Engineer: An asparagine in a target loop sits amid this site, with a nanobody's side chains gathered around it. The target is Group-specific protein: MKPEFLKAVHDAIGNVEHIHIEESGADSLLIHHDDAQQLQQVAKTLENNNFRSALRTTGDASYIEVLNR

The starting nanobody, numbered sequentially, is: QVQLVETGGGLVQAGGSLRLSCATSGFTSTPFNSGWYRQAPGKERELVASIFRDGDTNYADSVKGRFTISRDNAKNTISLEMNSLKPDDTAVYYCNILQKRGGFRNNWGQGTQVTVSS

Co-folded model of the target and the binder:
């Protein structure tokens, strides 16, 4: 994962308490937060900053996938 | 110097159509992501449509089936065809390009007003 992409995503999100960002493979990031409304707001923020992202659901848990492609 | 200039806005009756164009210059390659956004008075700016480097697209639910984003790399333009316009589509429309060069940088145009009368 290129460090400038991770930095750009962090800068766009800003300081959000209890947010967790992990690398997934060579070209994606997964963003987790226990509060669904906070996660939806983060997804909106990424969308408003022209990142390619999708909100995904596994059972009752949700996360955001952000693509560096 | 990257520059984006939107054209094609105006006044149109509900049910009408408009085509917005975004002329881009100063890029050395295809933009990473491109999009059209809009902002109505008193509201936050929101995504209308995106087009990515691979040509895949994404639309706000409120415009799906009515709006079409497209890109012409030979002419360095990004377009938004808007059909079946509603008064709720009234807003200033902005082109945005996420540039990948030494980092990631959003570039915004100045905006073009679209007003849909009932």

What surrounds that asparagine?

Analyst: It is target Asn50, flanked by Asn49, Phe51 and Arg52, near a helical patch around Phe5 and Ala8. All structures and outcomes here are computed, and no affinity is measured. Each step mutates the binder and is compared with the template, the best design so far.

Engineer: The first step puts tyrosine in place of Phe52, glutamate in place of Asp54 and tyrosine in place of Lys100. Phe52 packs against target Arg52, Asp54 forms a salt bridge with it, and Lys100 has no stable partner. What happens?

Analyst: The variant ranks better and becomes the template. Tyr52 keeps the packing, Glu54 trades the bridge for contact with target Arg69, and Tyr100 covers target Phe5 and Ala8. Burying that nonpolar patch plausibly helps, though the mutations share the credit.

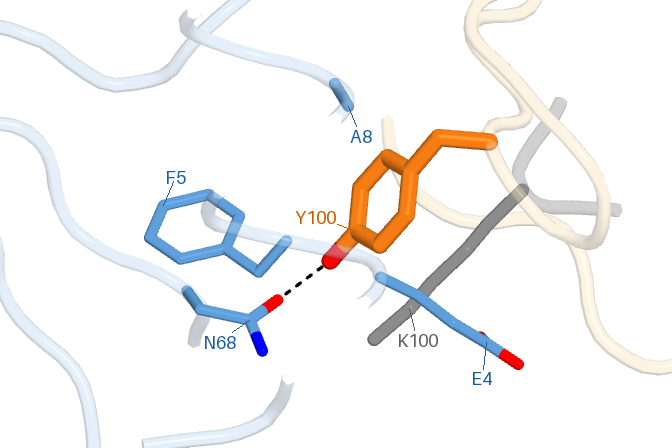
Tyrosine in place of Lys100 near target Glu4, Phe5 and Ala8, with the old side chain gray, the new orange and the target blue. In every panel, a dashed line is a polar contact in that particular model; the text goes by what most predictions agree on, which may be fewer bonds.

Engineer: What about lysine in place of Asn106, which hydrogen-bonds to target Asn49 and its backbone?

Analyst: That is predicted to bind far worse, with no reliable pose. A long, charged side chain probably cannot reproduce the short amide's close pairing.

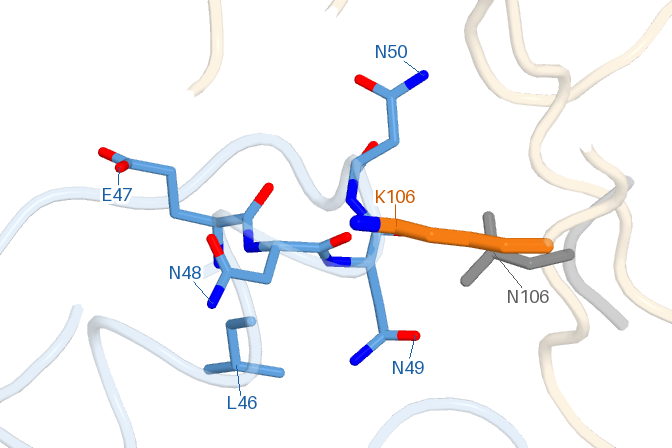
Lysine in place of Asn106, beside target Asn48, Asn49 and Asn50.

Engineer: Take phenylalanine in place of Tyr52, aspartate in place of Glu54 and isoleucine in place of Tyr100. The old residues touch target Arg52, Arg69 and the Phe5 patch, respectively.

Analyst: The ranking is about level, so the template stays. Asp54 restores the bridge to target Arg52, while Phe52 and Ile100 keep their predecessors' partners. Either little changes or the effects cancel.

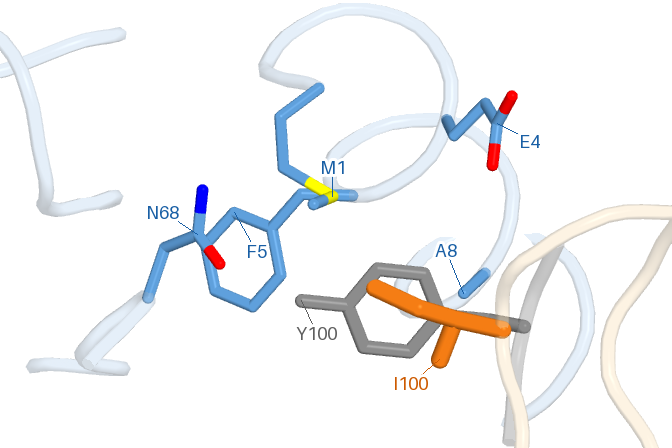
Isoleucine in place of Tyr100, near target Glu4, Phe5 and Ala8.

Engineer: And leucine in place of Asn33, with isoleucine in place of Arg53? Asn33 hydrogen-bonds to the backbone of target Asn50. Arg53 bonds to target Asn68 and rests against Arg69, though near the like-charged Lys2.

Analyst: A large predicted loss, and the complex becomes uncertain. Neither new side chain can hydrogen-bond, so either could be responsible.

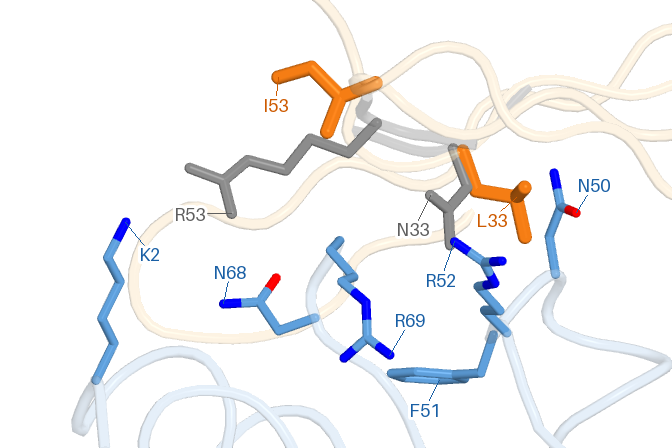
Isoleucine in place of Arg53 and leucine in place of Asn33, near target Asn50, Asn68 and Arg69.

Engineer: Next come asparagine in place of Ser34, tyrosine in place of Asp56 and isoleucine in place of Phe104. Ser34 grazes target Asn50, Asp56 bridges to target Arg52, and Phe104 lies against target Ala8, Ala12, Asn49 and Phe51.

Analyst: This is computed to be strongly unfavorable, leaving no dependable pose. Removing both a charge pair and a broad ring may explain it.

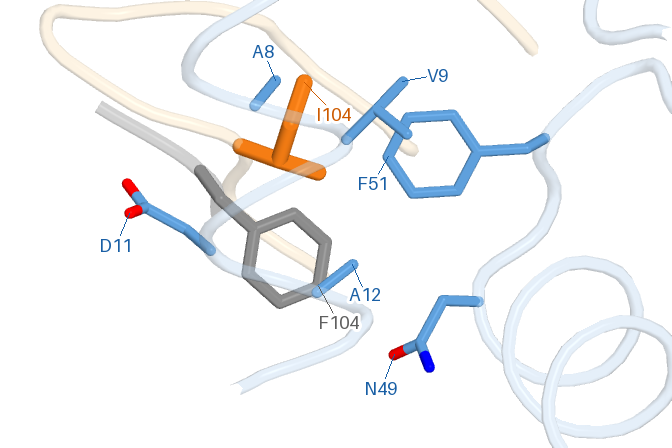
Isoleucine in place of Phe104, near target Ala8, Ala12 and Phe51.

Engineer: Suppose isoleucine in place of Phe104 comes with arginine in place of Leu98, which contacts target Asn50 and Phe51.

Analyst: It ranks far worse, without a credible docking. Both old residues cover target Phe51, where added charge or reduced bulk could be costly. The shared isoleucine is suspect, but is not isolated.

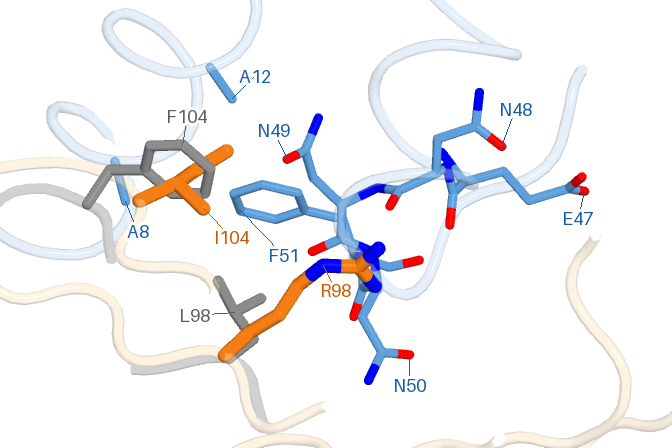
Isoleucine in place of Phe104 and arginine in place of Leu98, around target Ala8, Asn50 and Phe51.

Engineer: How about aspartate in place of Gly35, alanine in place of Ser50 and arginine in place of Tyr52? Gly35 brushes target Asn50, Ser50 hydrogen-bonds to it, and Tyr52 leans on target Arg52.

Analyst: The predicted loss is large and the pose unresolved. Crowding by aspartate, the missing hydroxyl and repulsion between arginines are all possible causes.

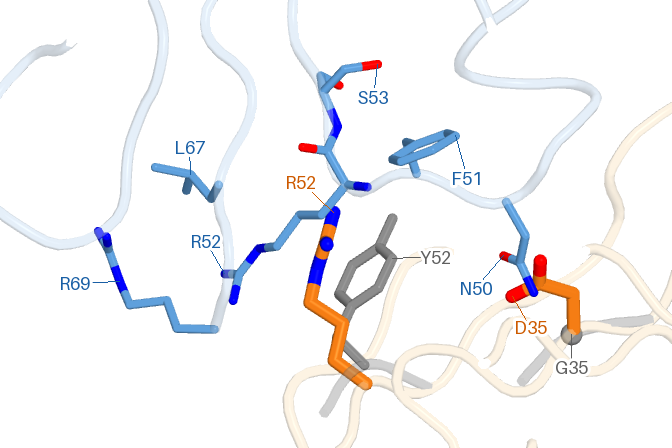
Arginine in place of Tyr52 and aspartate in place of Gly35, near target Asn50 and Arg52.

Engineer: Consider glutamine in place of Asp56, phenylalanine in place of Tyr100 and proline in place of Phe104. These positions hold the bridge to target Arg52 and the packing around target Phe5, Ala8 and Phe51.

Analyst: The design is predicted to bind far worse, with no trustworthy placement. Glutamine lacks the charge, and proline removes the aromatic ring and may distort CDR3. Phe100 looks conservative but cannot be judged separately.

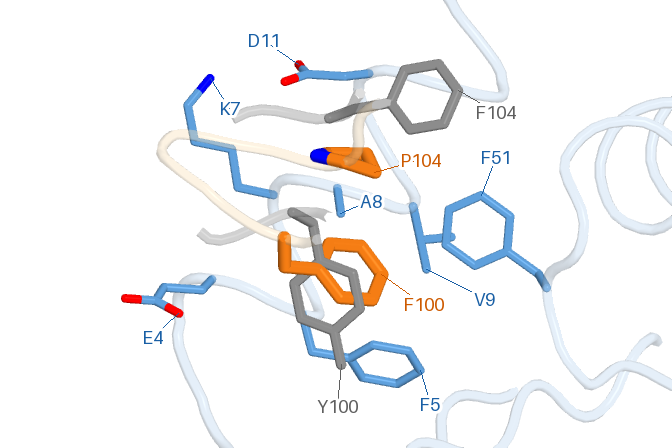
Proline in place of Phe104 and phenylalanine in place of Tyr100, near target Phe5, Ala8 and Phe51.

Engineer: Phenylalanine in place of Tyr52 and aspartate in place of Glu54 return, facing target Arg52 and Arg69. They come with aspartate in place of Arg101, which skims target Glu4.

Analyst: There is no appreciable predicted change, and the template stands. Asp54 bridges to target Arg52 and Asp101 finds no lasting partner. Binder Ser50 and Arg53 lose hydrogen bonds, perhaps offsetting the bridge.

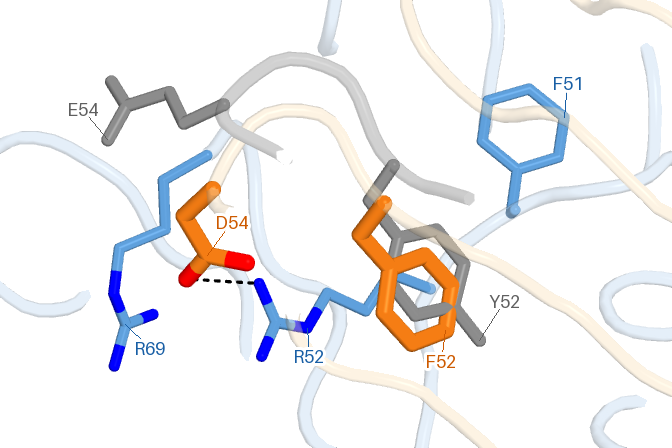
Phenylalanine in place of Tyr52 and aspartate in place of Glu54, near target Arg52 and Arg69.

Engineer: What does isoleucine in place of Tyr100 do alone, where the ring covers target Phe5 and Ala8?

Analyst: It gives a predicted gain and joins the template. Ile100 keeps both partners, and binder Phe32 now reaches target Phe5 and Asn68, although Arg53 loses a hydrogen bond to the latter. The smaller side chain may let its neighbor settle closer. The accompanying CDR2 mutations may have masked this earlier.

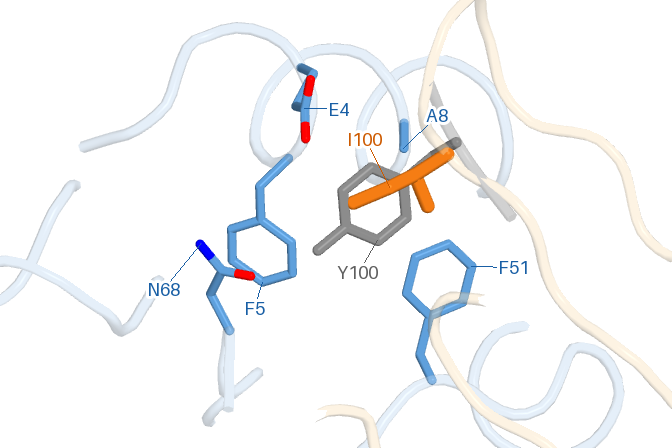
Isoleucine in place of Tyr100, near target Phe5, Ala8 and Asn68.

Engineer: Now take histidine in place of Asn33, tryptophan in place of Tyr52 and histidine in place of Leu98. The old residues meet the target's Asn50 backbone, Arg52, and Asn50 with Phe51, respectively.

Analyst: That combination is computed to be very unfavorable, and no convincing pose emerges. Bulkier rings may crowd the target loop, with no single one clearly to blame.

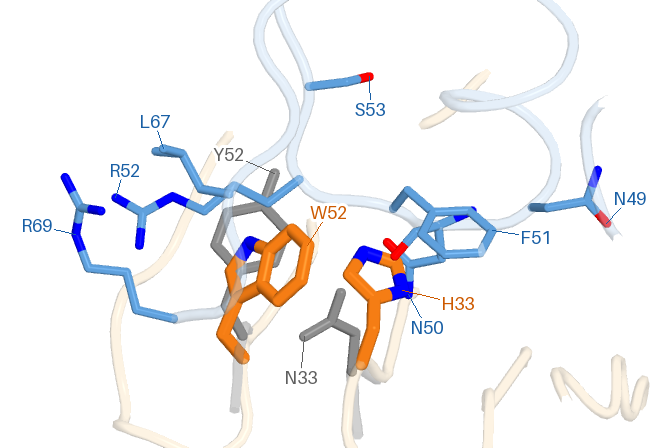
Tryptophan in place of Tyr52 and histidine in place of Asn33, near target Asn50 and Arg52.

Engineer: And just leucine in place of Asn33, the partner of the target's Asn50 backbone?

Analyst: It ranks far worse, again without a reliable pose. Leucine is close in size but nonpolar, so the hydrogen bond probably matters. This mutation could account for the earlier loss alongside Ile53.

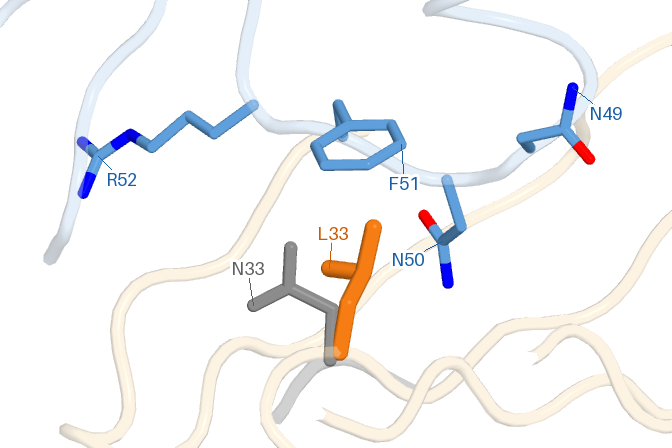
Leucine in place of Asn33, beside target Asn50 and Phe51.

Engineer: What of glutamine in place of Asn96, with glutamate in place of Arg105? Asn96 hydrogen-bonds to target Asn50, while Arg105 makes no persistent contact.

Analyst: The pair is predicted to bind better, and both enter the template. Gln96 keeps that bond, packs against target Asn50 and reaches the backbone of target Asn49, which binder Asn106 releases. The longer amide may fit better. Glu105 has no steady partner, but a charge effect remains possible.

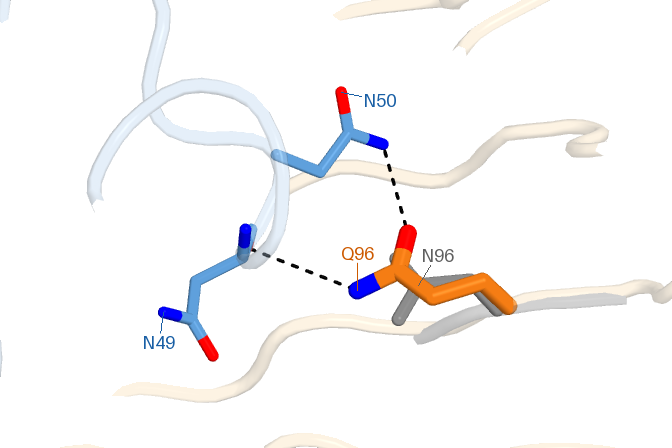
Glutamine in place of Asn96, beside target Asn49 and Asn50.

Engineer: How does tyrosine in place of Asn33 fare at that backbone bond to target Asn50?

Analyst: It brings a large predicted loss and an uncertain complex. Tyrosine can hydrogen-bond, but its hydroxyl sits much farther out. Together with leucine and histidine, it suggests this position needs both compactness and polarity.

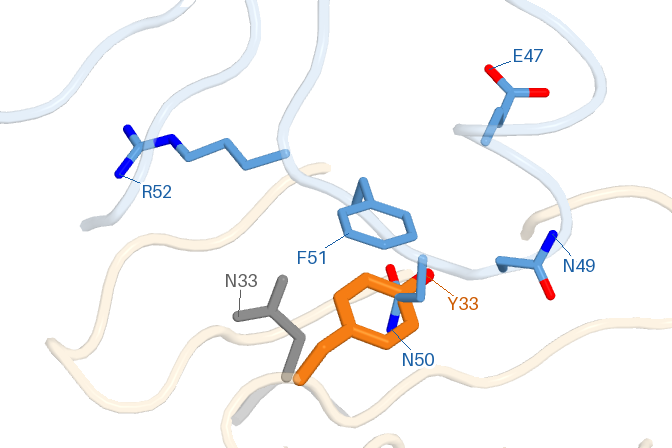
Tyrosine in place of Asn33, near target Asn50 and Arg52.

Engineer: Take glutamine in place of Ser50 and alanine in place of Asn106. Ser50 hydrogen-bonds to target Asn50, and Asn106 to target Asn49 and the Asn48 backbone.

Analyst: This ranks worse, so the template is kept. Gln50 retains its bond and adds one to the backbone of target Phe51, while Ala106 only packs against target Asn49. Binder Gln96 shifts partners too. Losing the Asn106 amide may outweigh the new bond, though neither mutation is isolated.

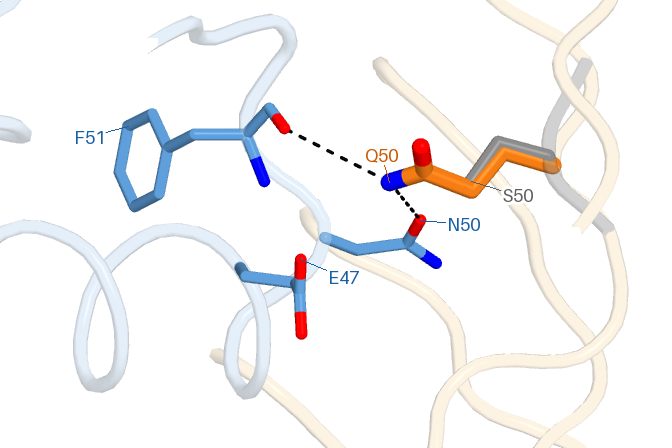
Glutamine in place of Ser50, near target Asn50 and Phe51.

Engineer: And arginine in place of Tyr52, alanine in place of Gly103 and glutamine in place of Asn106? Tyr52 contacts target Arg52, Gly103 grazes target Lys7, Ala8 and Asp11, and Asn106 bonds to target Asn48 and Asn49.

Analyst: The result is computed to be strongly unfavorable, with no settled pose. Facing arginines, a tighter fit at the helix or an overlong amide could each contribute.

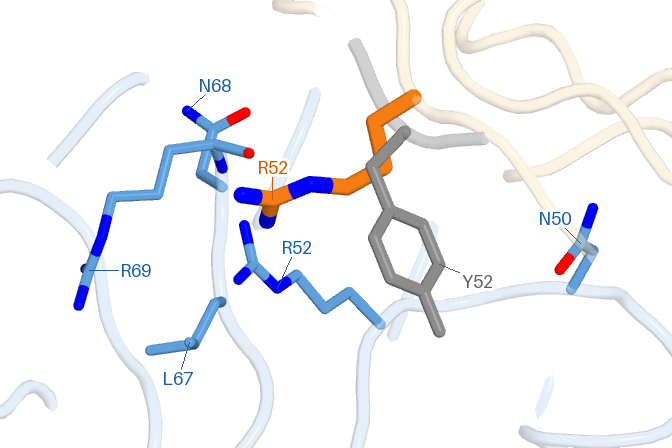
Arginine in place of Tyr52, near target Arg52 and Arg69.

Engineer: Which design is best overall, and what does this target want?

Analyst: The template carrying Tyr52, Glu54, Gln96, Ile100 and Glu105 ranks far better than the start, with a confidently predicted interface: QVQLVETGGGLVQAGGSLRLSCATSGFTSTPFNSGWYRQAPGKERELVASIYREGDTNYADSVKGRFTISRDNAKNTISLEMNSLKPDDTAVYYCQILQIRGGFENNWGQGTQVTVSS

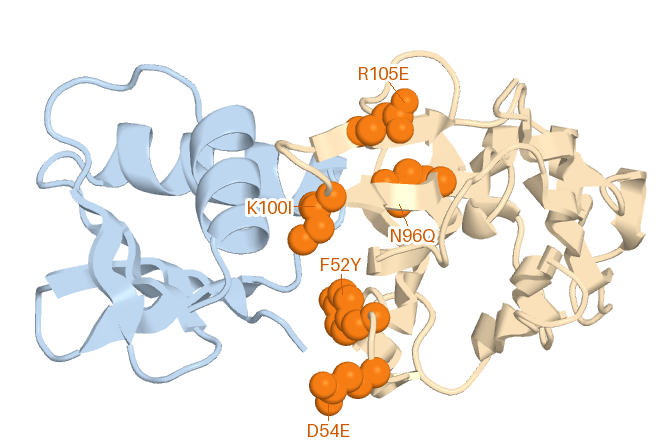
The final complex, target pale blue and binder pale orange, with side chains that differ from the start as orange spheres.

Analyst: The predictions favor well-fitted polar groups around target Asn48, Asn49 and Asn50. Binder Asn33 and Asn106 have the clearest support, joined by Gln96, Ser50 and framework Tyr37. Around target Phe5, Ala8 and Phe51, they favor nonpolar cover from binder Phe32, Leu98, Ile100 and Phe104, with isoleucine preferred to tyrosine at 100. Target Arg52 suits an aromatic ring at binder position 52 and the negative charge of Asp56.

They argue against leucine or tyrosine at binder position 33 and lysine at 106. Arginine at 52 or 98, and giving up Asp56 or Phe104, also look worth avoiding, although that evidence comes only from combined mutations.